Q: The target is a family 24 glycoside hydrolase from Dethiosulfovibrionaceae: MEQKMLSEHFSRGECACRDYCGFDAPDPRLLELAEKVRSILKEPMHVHSVCRCKARNARQGGSPTSKHLKGQAMDFHCERLSPLAVYNVIAKAWYDGRLPELGGVGLYDWGVHIDIAKAPDGHLRTWDRRKAR

The starting design is an 87-residue minibinder: NEEYEKGNRAYLEMMKDLYEGFEESDAKGRVSAAAQSPSVLIGKEIFRAAMAGEIKVSDLSNEQQSQLLAFFDAIMRNAKERRLAAQ

How does it sit on the target?

A: Its first and third helices meet the target's helix spanning Pro83 to Asp96 and nearby loops. In helix 1, binder Tyr4 lies along target Arg80 to Pro83, while binder Met14, Met15 and Leu18 gather around target Lys92. Helix 3 reaches target Leu84, Tyr87, Asn88 and Tyr95. All structures and binding effects here are computed predictions, not measurements.

Q: Does binding survive mutating binder Leu18 to Asp?

A: Yes, and it is predicted to improve greatly. Leucine only rests against target Lys92, whereas aspartate forms a salt bridge with it. A negative charge within reach of that lysine seems valuable, even with the target's like-charged Asp96 nearby. This variant becomes the incumbent, the best design so far and the base for further mutations.

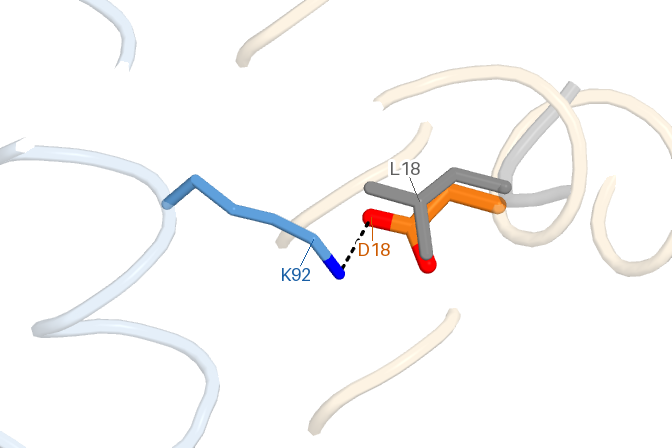
Binder Leu18 to Asp beside target Lys92, with the old side chain gray, the new one orange and the target blue. In every panel, a dashed line is a polar contact in that particular model; the discussion ignores those that don't recur across predictions.

Q: Does Arg77 to Asp do anything to binding at all?

A: Yes, it weakens predicted binding. Either side chain at this helix 3 position only grazes target Tyr95, but binder Asp73 loses its hydrogen bond to that tyrosine, and binder Glu3 its salt bridge to target Arg80. A second acid one turn from Asp73 may unsettle the helix. Arg77 stays.

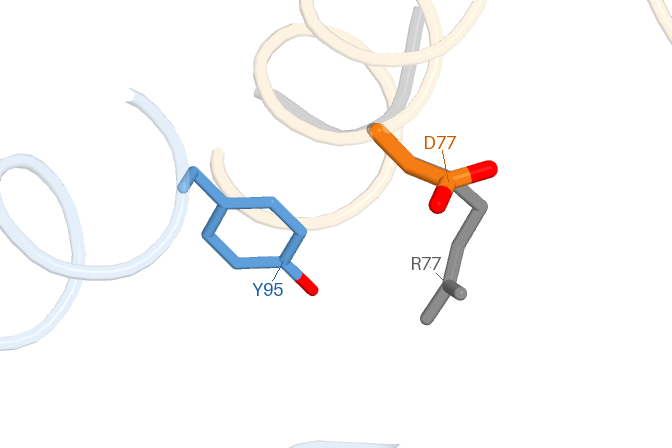
Binder Arg77 to Asp, with target Tyr95.

Q: Up, down, or flat: binding after Leu69 to Tyr?

A: Down, and far down, in the prediction. Leu69, in helix 3, nestles against target Leu84 and Tyr87. The variant cannot be placed reliably on the target, so its contacts are unknown. Perhaps this hydrophobic patch has no room for a larger ring with a polar tip. Leu69 is kept.

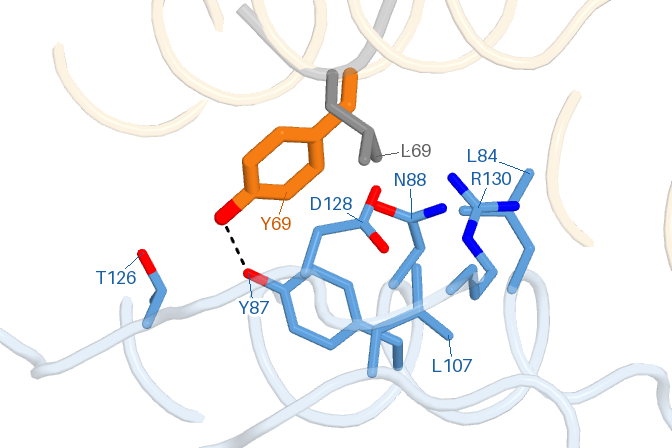
Binder Leu69 to Tyr, with target residues including Leu84, Tyr87 and Asn88.

Q: Would you estimate that Asp18 to Asn improves, impairs, or maintains binding?

A: It likely impairs it, by a large predicted margin. Asparagine is similar in size but uncharged, and the salt bridge to target Lys92 fades to a glancing contact. Binder Gln65 also leaves target Leu84. This suggests that charge matters more than shape here, and Asp18 stays.

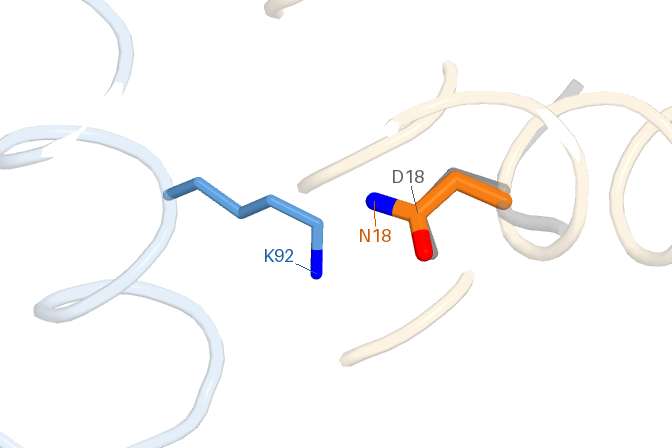
Binder Asp18 to Asn, with target Lys92.

Q: Is Phe72 to Leu an improvement or a regression over the incumbent?

A: An improvement in predicted binding. The helix 3 phenylalanine presses on target Asn88, which leucine hardly reaches. No new contact explains the gain, though a bulky ring may be an awkward neighbor for that polar amide. Leu72 joins Asp18 in the incumbent.

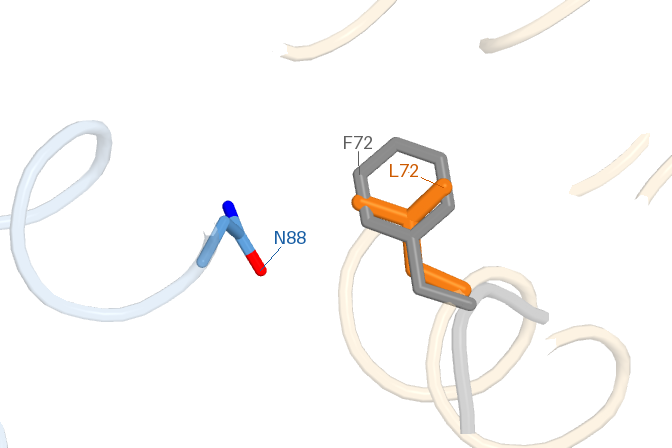
Binder Phe72 to Leu, with target Asn88.

Q: True or false: the Tyr4 to Gln variant would outperform the incumbent.

A: False, it is expected to underperform. Tyrosine lies against target Arg80, Leu81 and Ser82, and glutamine keeps only the latter two. The broad ring may cover this loop better, at least in the present design. Tyr4 remains.

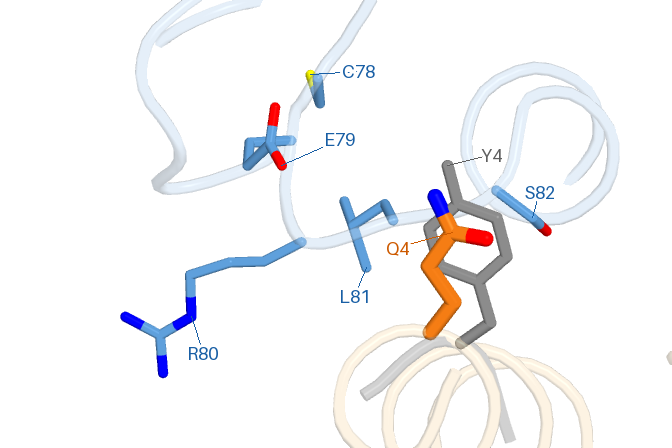
Binder Tyr4 to Gln, with target Cys78 through Ser82.

Q: Does binding survive Tyr11 to Thr intact?

A: Yes, it is predicted to stay about the same. In helix 1, Tyr11 touches target Leu84, Ala85 and Asn88 and hydrogen-bonds to the last. Threonine reaches only Ala85, so the tyrosine's extra contacts apparently bring little net benefit. The incumbent is unchanged.

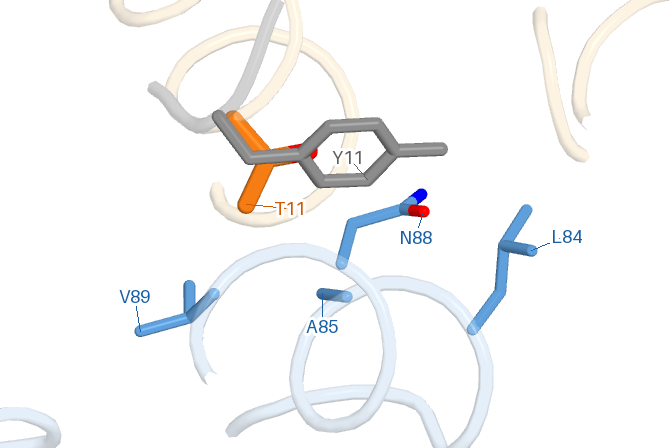
Binder Tyr11 to Thr, with target Leu84, Ala85, Asn88 and Val89.

Q: Does Glu3 to Tyr affect binding at all?

A: Yes, modeled binding weakens. Both residues, near the start of helix 1, merely brush target Arg80 in this comparison, so the contacts offer no clear cause. Losing an acid's longer-range attraction to the arginine is one possibility. Glu3 is retained.

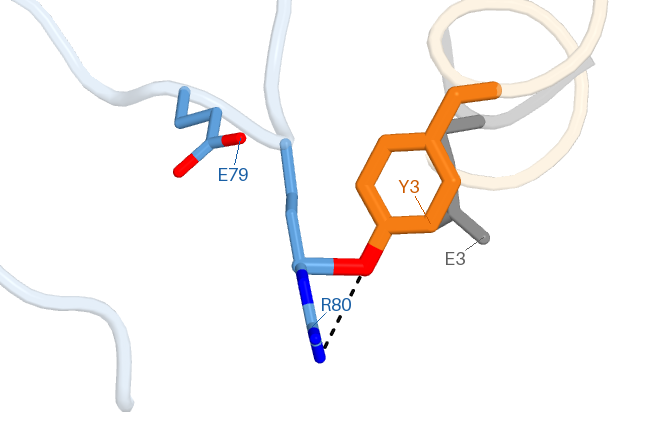
Binder Glu3 to Tyr, with target Glu79 and Arg80.

Q: After Tyr11 to Met, is binding up, down, or flat?

A: Up, by prediction. Methionine gives up the hydrogen bond but still meets target Leu84, Ala85 and Asn88. Binder Tyr4 gains contact with target Pro83 and binder Met15 with target Asn88, while binder Gln65 loses target Leu84. A flexible nonpolar chain may settle better than a rigid ring while reaching further than threonine. The incumbent now carries Met11, Asp18 and Leu72.

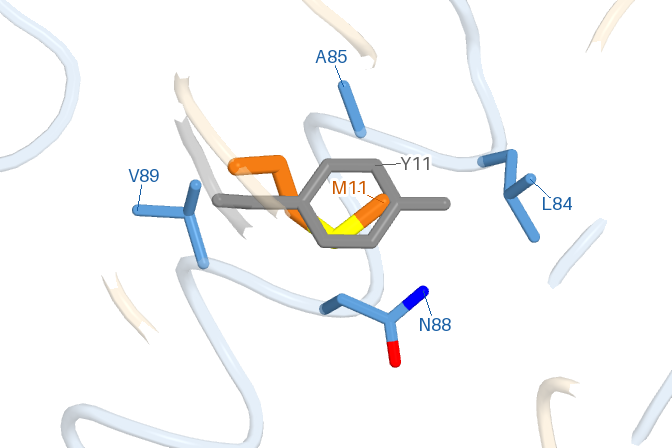
Binder Tyr11 to Met, with target Leu84, Ala85, Asn88 and Val89.

Q: On this incumbent, would Tyr4 to Gln improve, impair, or maintain binding?

A: It likely maintains it, according to the prediction. Glutamine gives up target Arg80 and Pro83 and keeps Leu81 and Ser82, but now hydrogen-bonds to the backbone of target Glu79. Binder Glu3 also settles against Arg80. These additions may compensate for the ring this time. The incumbent keeps Tyr4.

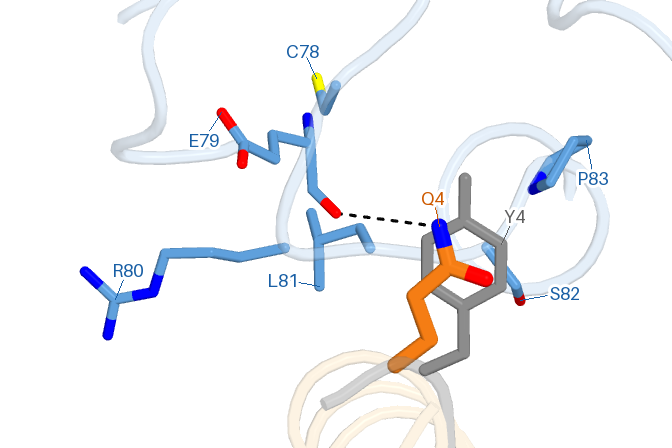
Binder Tyr4 to Gln, with target Cys78 through Pro83.

Q: For binding, is Met76 to Gly an improvement or a regression?

A: Neither; it is predicted to perform on par. The helix 3 methionine spans target Ala91, Lys92 and Tyr95, while glycine scarcely meets Tyr95. Other contacts shift both ways: binder Leu72 gains target Asn88, for instance, and binder Arg77 loses its hydrogen bond to Tyr95. They don't explain why removing a whole side chain costs so little. Met76 stays.

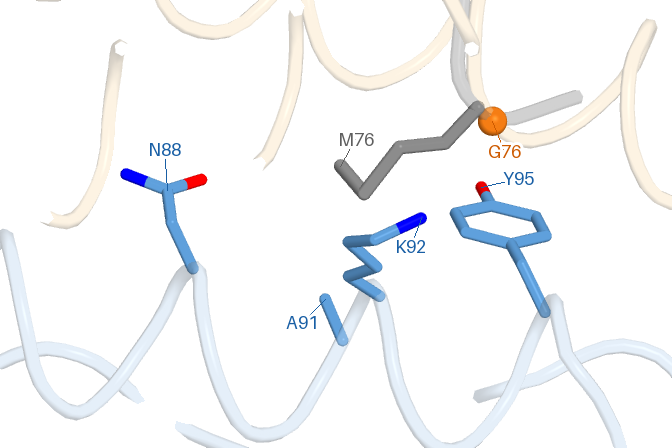
Binder Met76 to Gly, with target Asn88, Ala91, Lys92 and Tyr95.

Q: True or false: the Met76 to Phe variant would bind better than the incumbent.

A: False, the two are expected to tie. Phenylalanine covers the same target Ala91, Lys92 and Tyr95, with some reshuffling nearby, including binder Met14 leaving Lys92. Since glycine ties too, size appears to matter little here. The mutation is not carried forward.

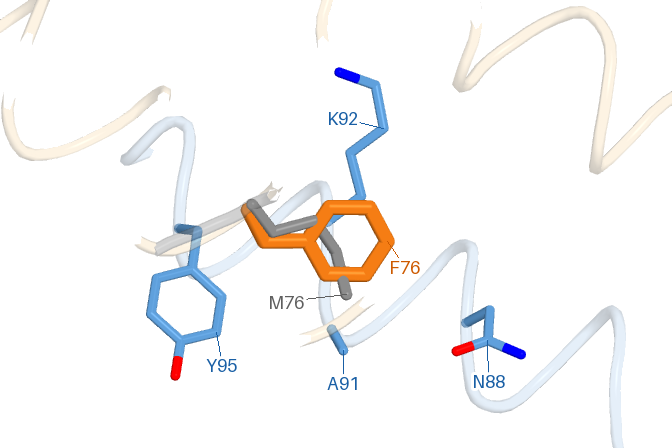
Binder Met76 to Phe, with target Asn88, Ala91, Lys92 and Tyr95.

Q: Does binding come through Asp18 to Ala intact?

A: Yes, essentially intact in the model. Alanine makes little contact with target Lys92, and binder Arg77 loses its hydrogen bond to target Tyr95, but binder Asp17 takes over the salt bridge. The lysine still has an acidic partner, which may explain the tie, though it is unclear why no such rescue appears with asparagine. Asp18 remains.

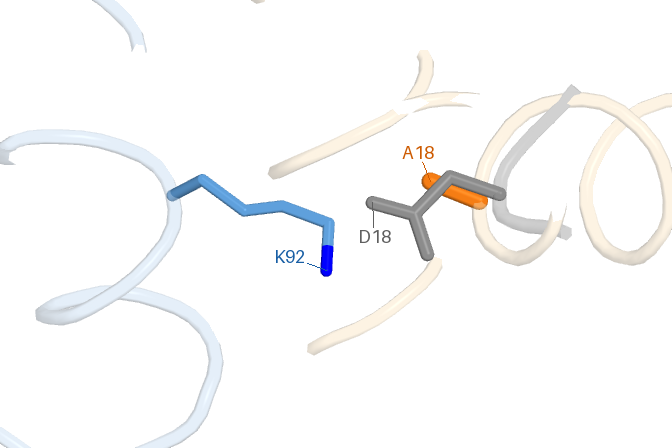
Binder Asp18 to Ala, with target Lys92.

Q: Does Asp18 to Trp do anything to binding?

A: Yes, it sharply weakens predicted binding. Tryptophan spreads over target Lys92, Tyr95 and Asp96, but the salt bridge disappears with no replacement, and binder Arg77 again loses its hydrogen bond. Added surface seems a poor substitute for pairing the lysine's charge. The incumbent stands.

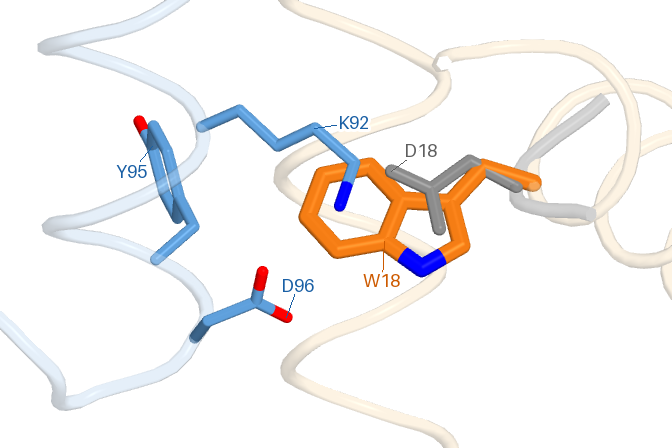
Binder Asp18 to Trp, with target Lys92, Tyr95 and Asp96.

Q: Up, down, or flat: binding after Leu60 to Glu?

A: Flat, as computed. Leu60 sits in a binder loop and only skims target Arg133. Glutamate adds a backbone hydrogen bond to that residue but no salt bridge, so its charge seems to go unused. Leu60 is kept.

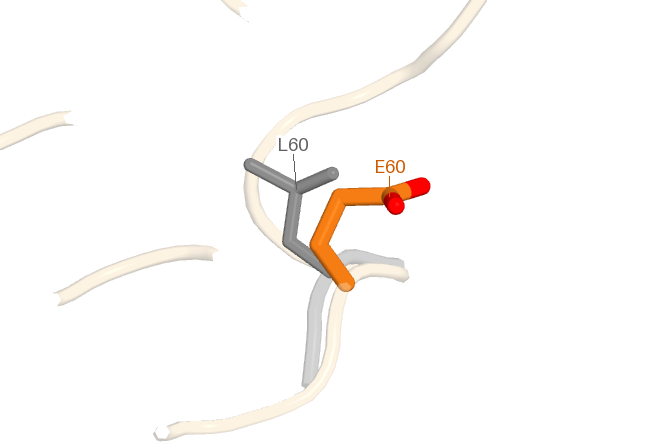
Binder Leu60 to Glu, with no target residue close enough to be drawn.

Q: What is your estimate for Asp73 to Glu: improved, impaired, or maintained binding?

A: Likely maintained, on the prediction. Both acids hydrogen-bond from helix 3 to target Tyr95, so the extra length appears to be tolerated. Binder Glu3 loses its salt bridge to target Arg80 without evident cost. Asp73 stays.

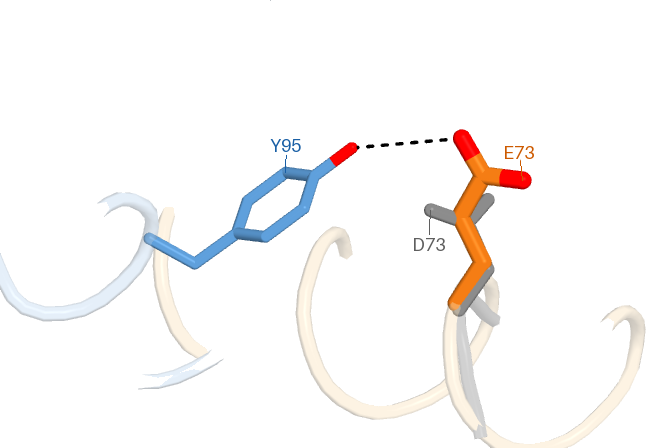
Binder Asp73 to Glu, with target Tyr95.

Q: Is the Asn62 to Ile variant an improvement or a regression?

A: Neither; its predicted binding matches the incumbent's. Asn62, in helix 3, hydrogen-bonds to target Arg133 and the backbone of Lys131, whereas isoleucine only brushes those residues and target Arg130. Such bonds to a loop may add little if water can replace them. Asn62 is retained.

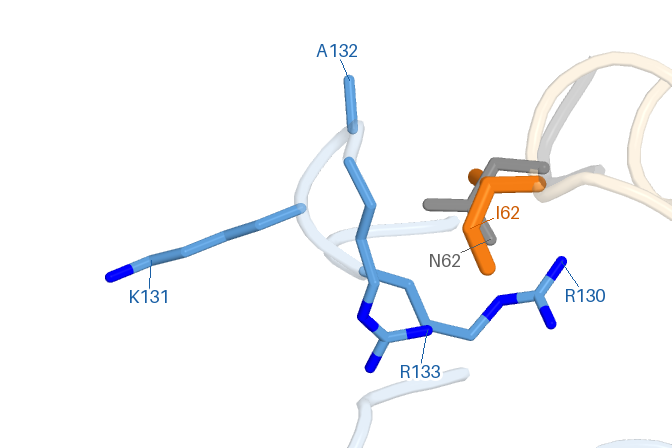
Binder Asn62 to Ile, with target Arg130 through Arg133.

Q: Which design ranks best overall?

A: The one combining Tyr11 to Met, Leu18 to Asp and Phe72 to Leu, which has a confidently modeled interface and is predicted to bind far better than the start: NEEYEKGNRAMLEMMKDDYEGFEESDAKGRVSAAAQSPSVLIGKEIFRAAMAGEIKVSDLSNEQQSQLLAFLDAIMRNAKERRLAAQ

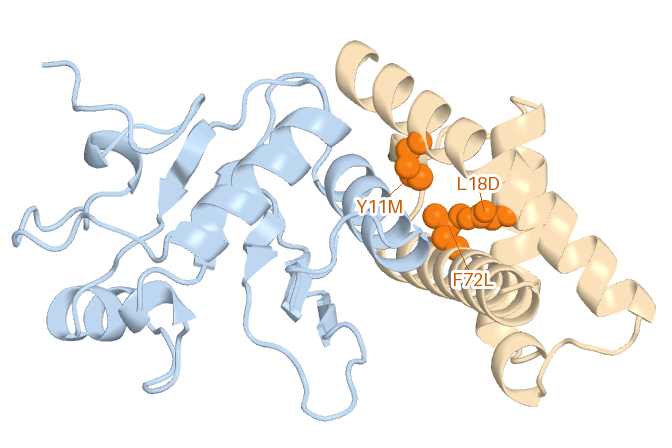
The whole final complex, with the target pale blue, the binder pale orange and side chains that differ from the start as orange spheres.

Q: What does this target want from a binder?

A: The predictions favor an acid beside target Lys92, supplied by binder Asp18, although Asp17 can apparently stand in when position 18 is alanine. Along the target helix, they favor medium-sized nonpolar side chains: binder Leu69 against target Leu84 and Tyr87, binder Met11 across target Leu84, Ala85 and Asn88, and leucine over phenylalanine at binder position 72.

They also support keeping binder Glu3 and Tyr4 by the target's Arg80 loop, though glutamine ties at position 4 once Met11 is present. Near target Tyr95, they favor binder Arg77 and accept either acid at 73. Binder positions 60, 62 and 76 tolerate the mutations tried.

The largest predicted penalties, and so the main things to avoid, are tyrosine at binder position 69 and asparagine or tryptophan at 18, followed by aspartate at 77 and tyrosine at 3.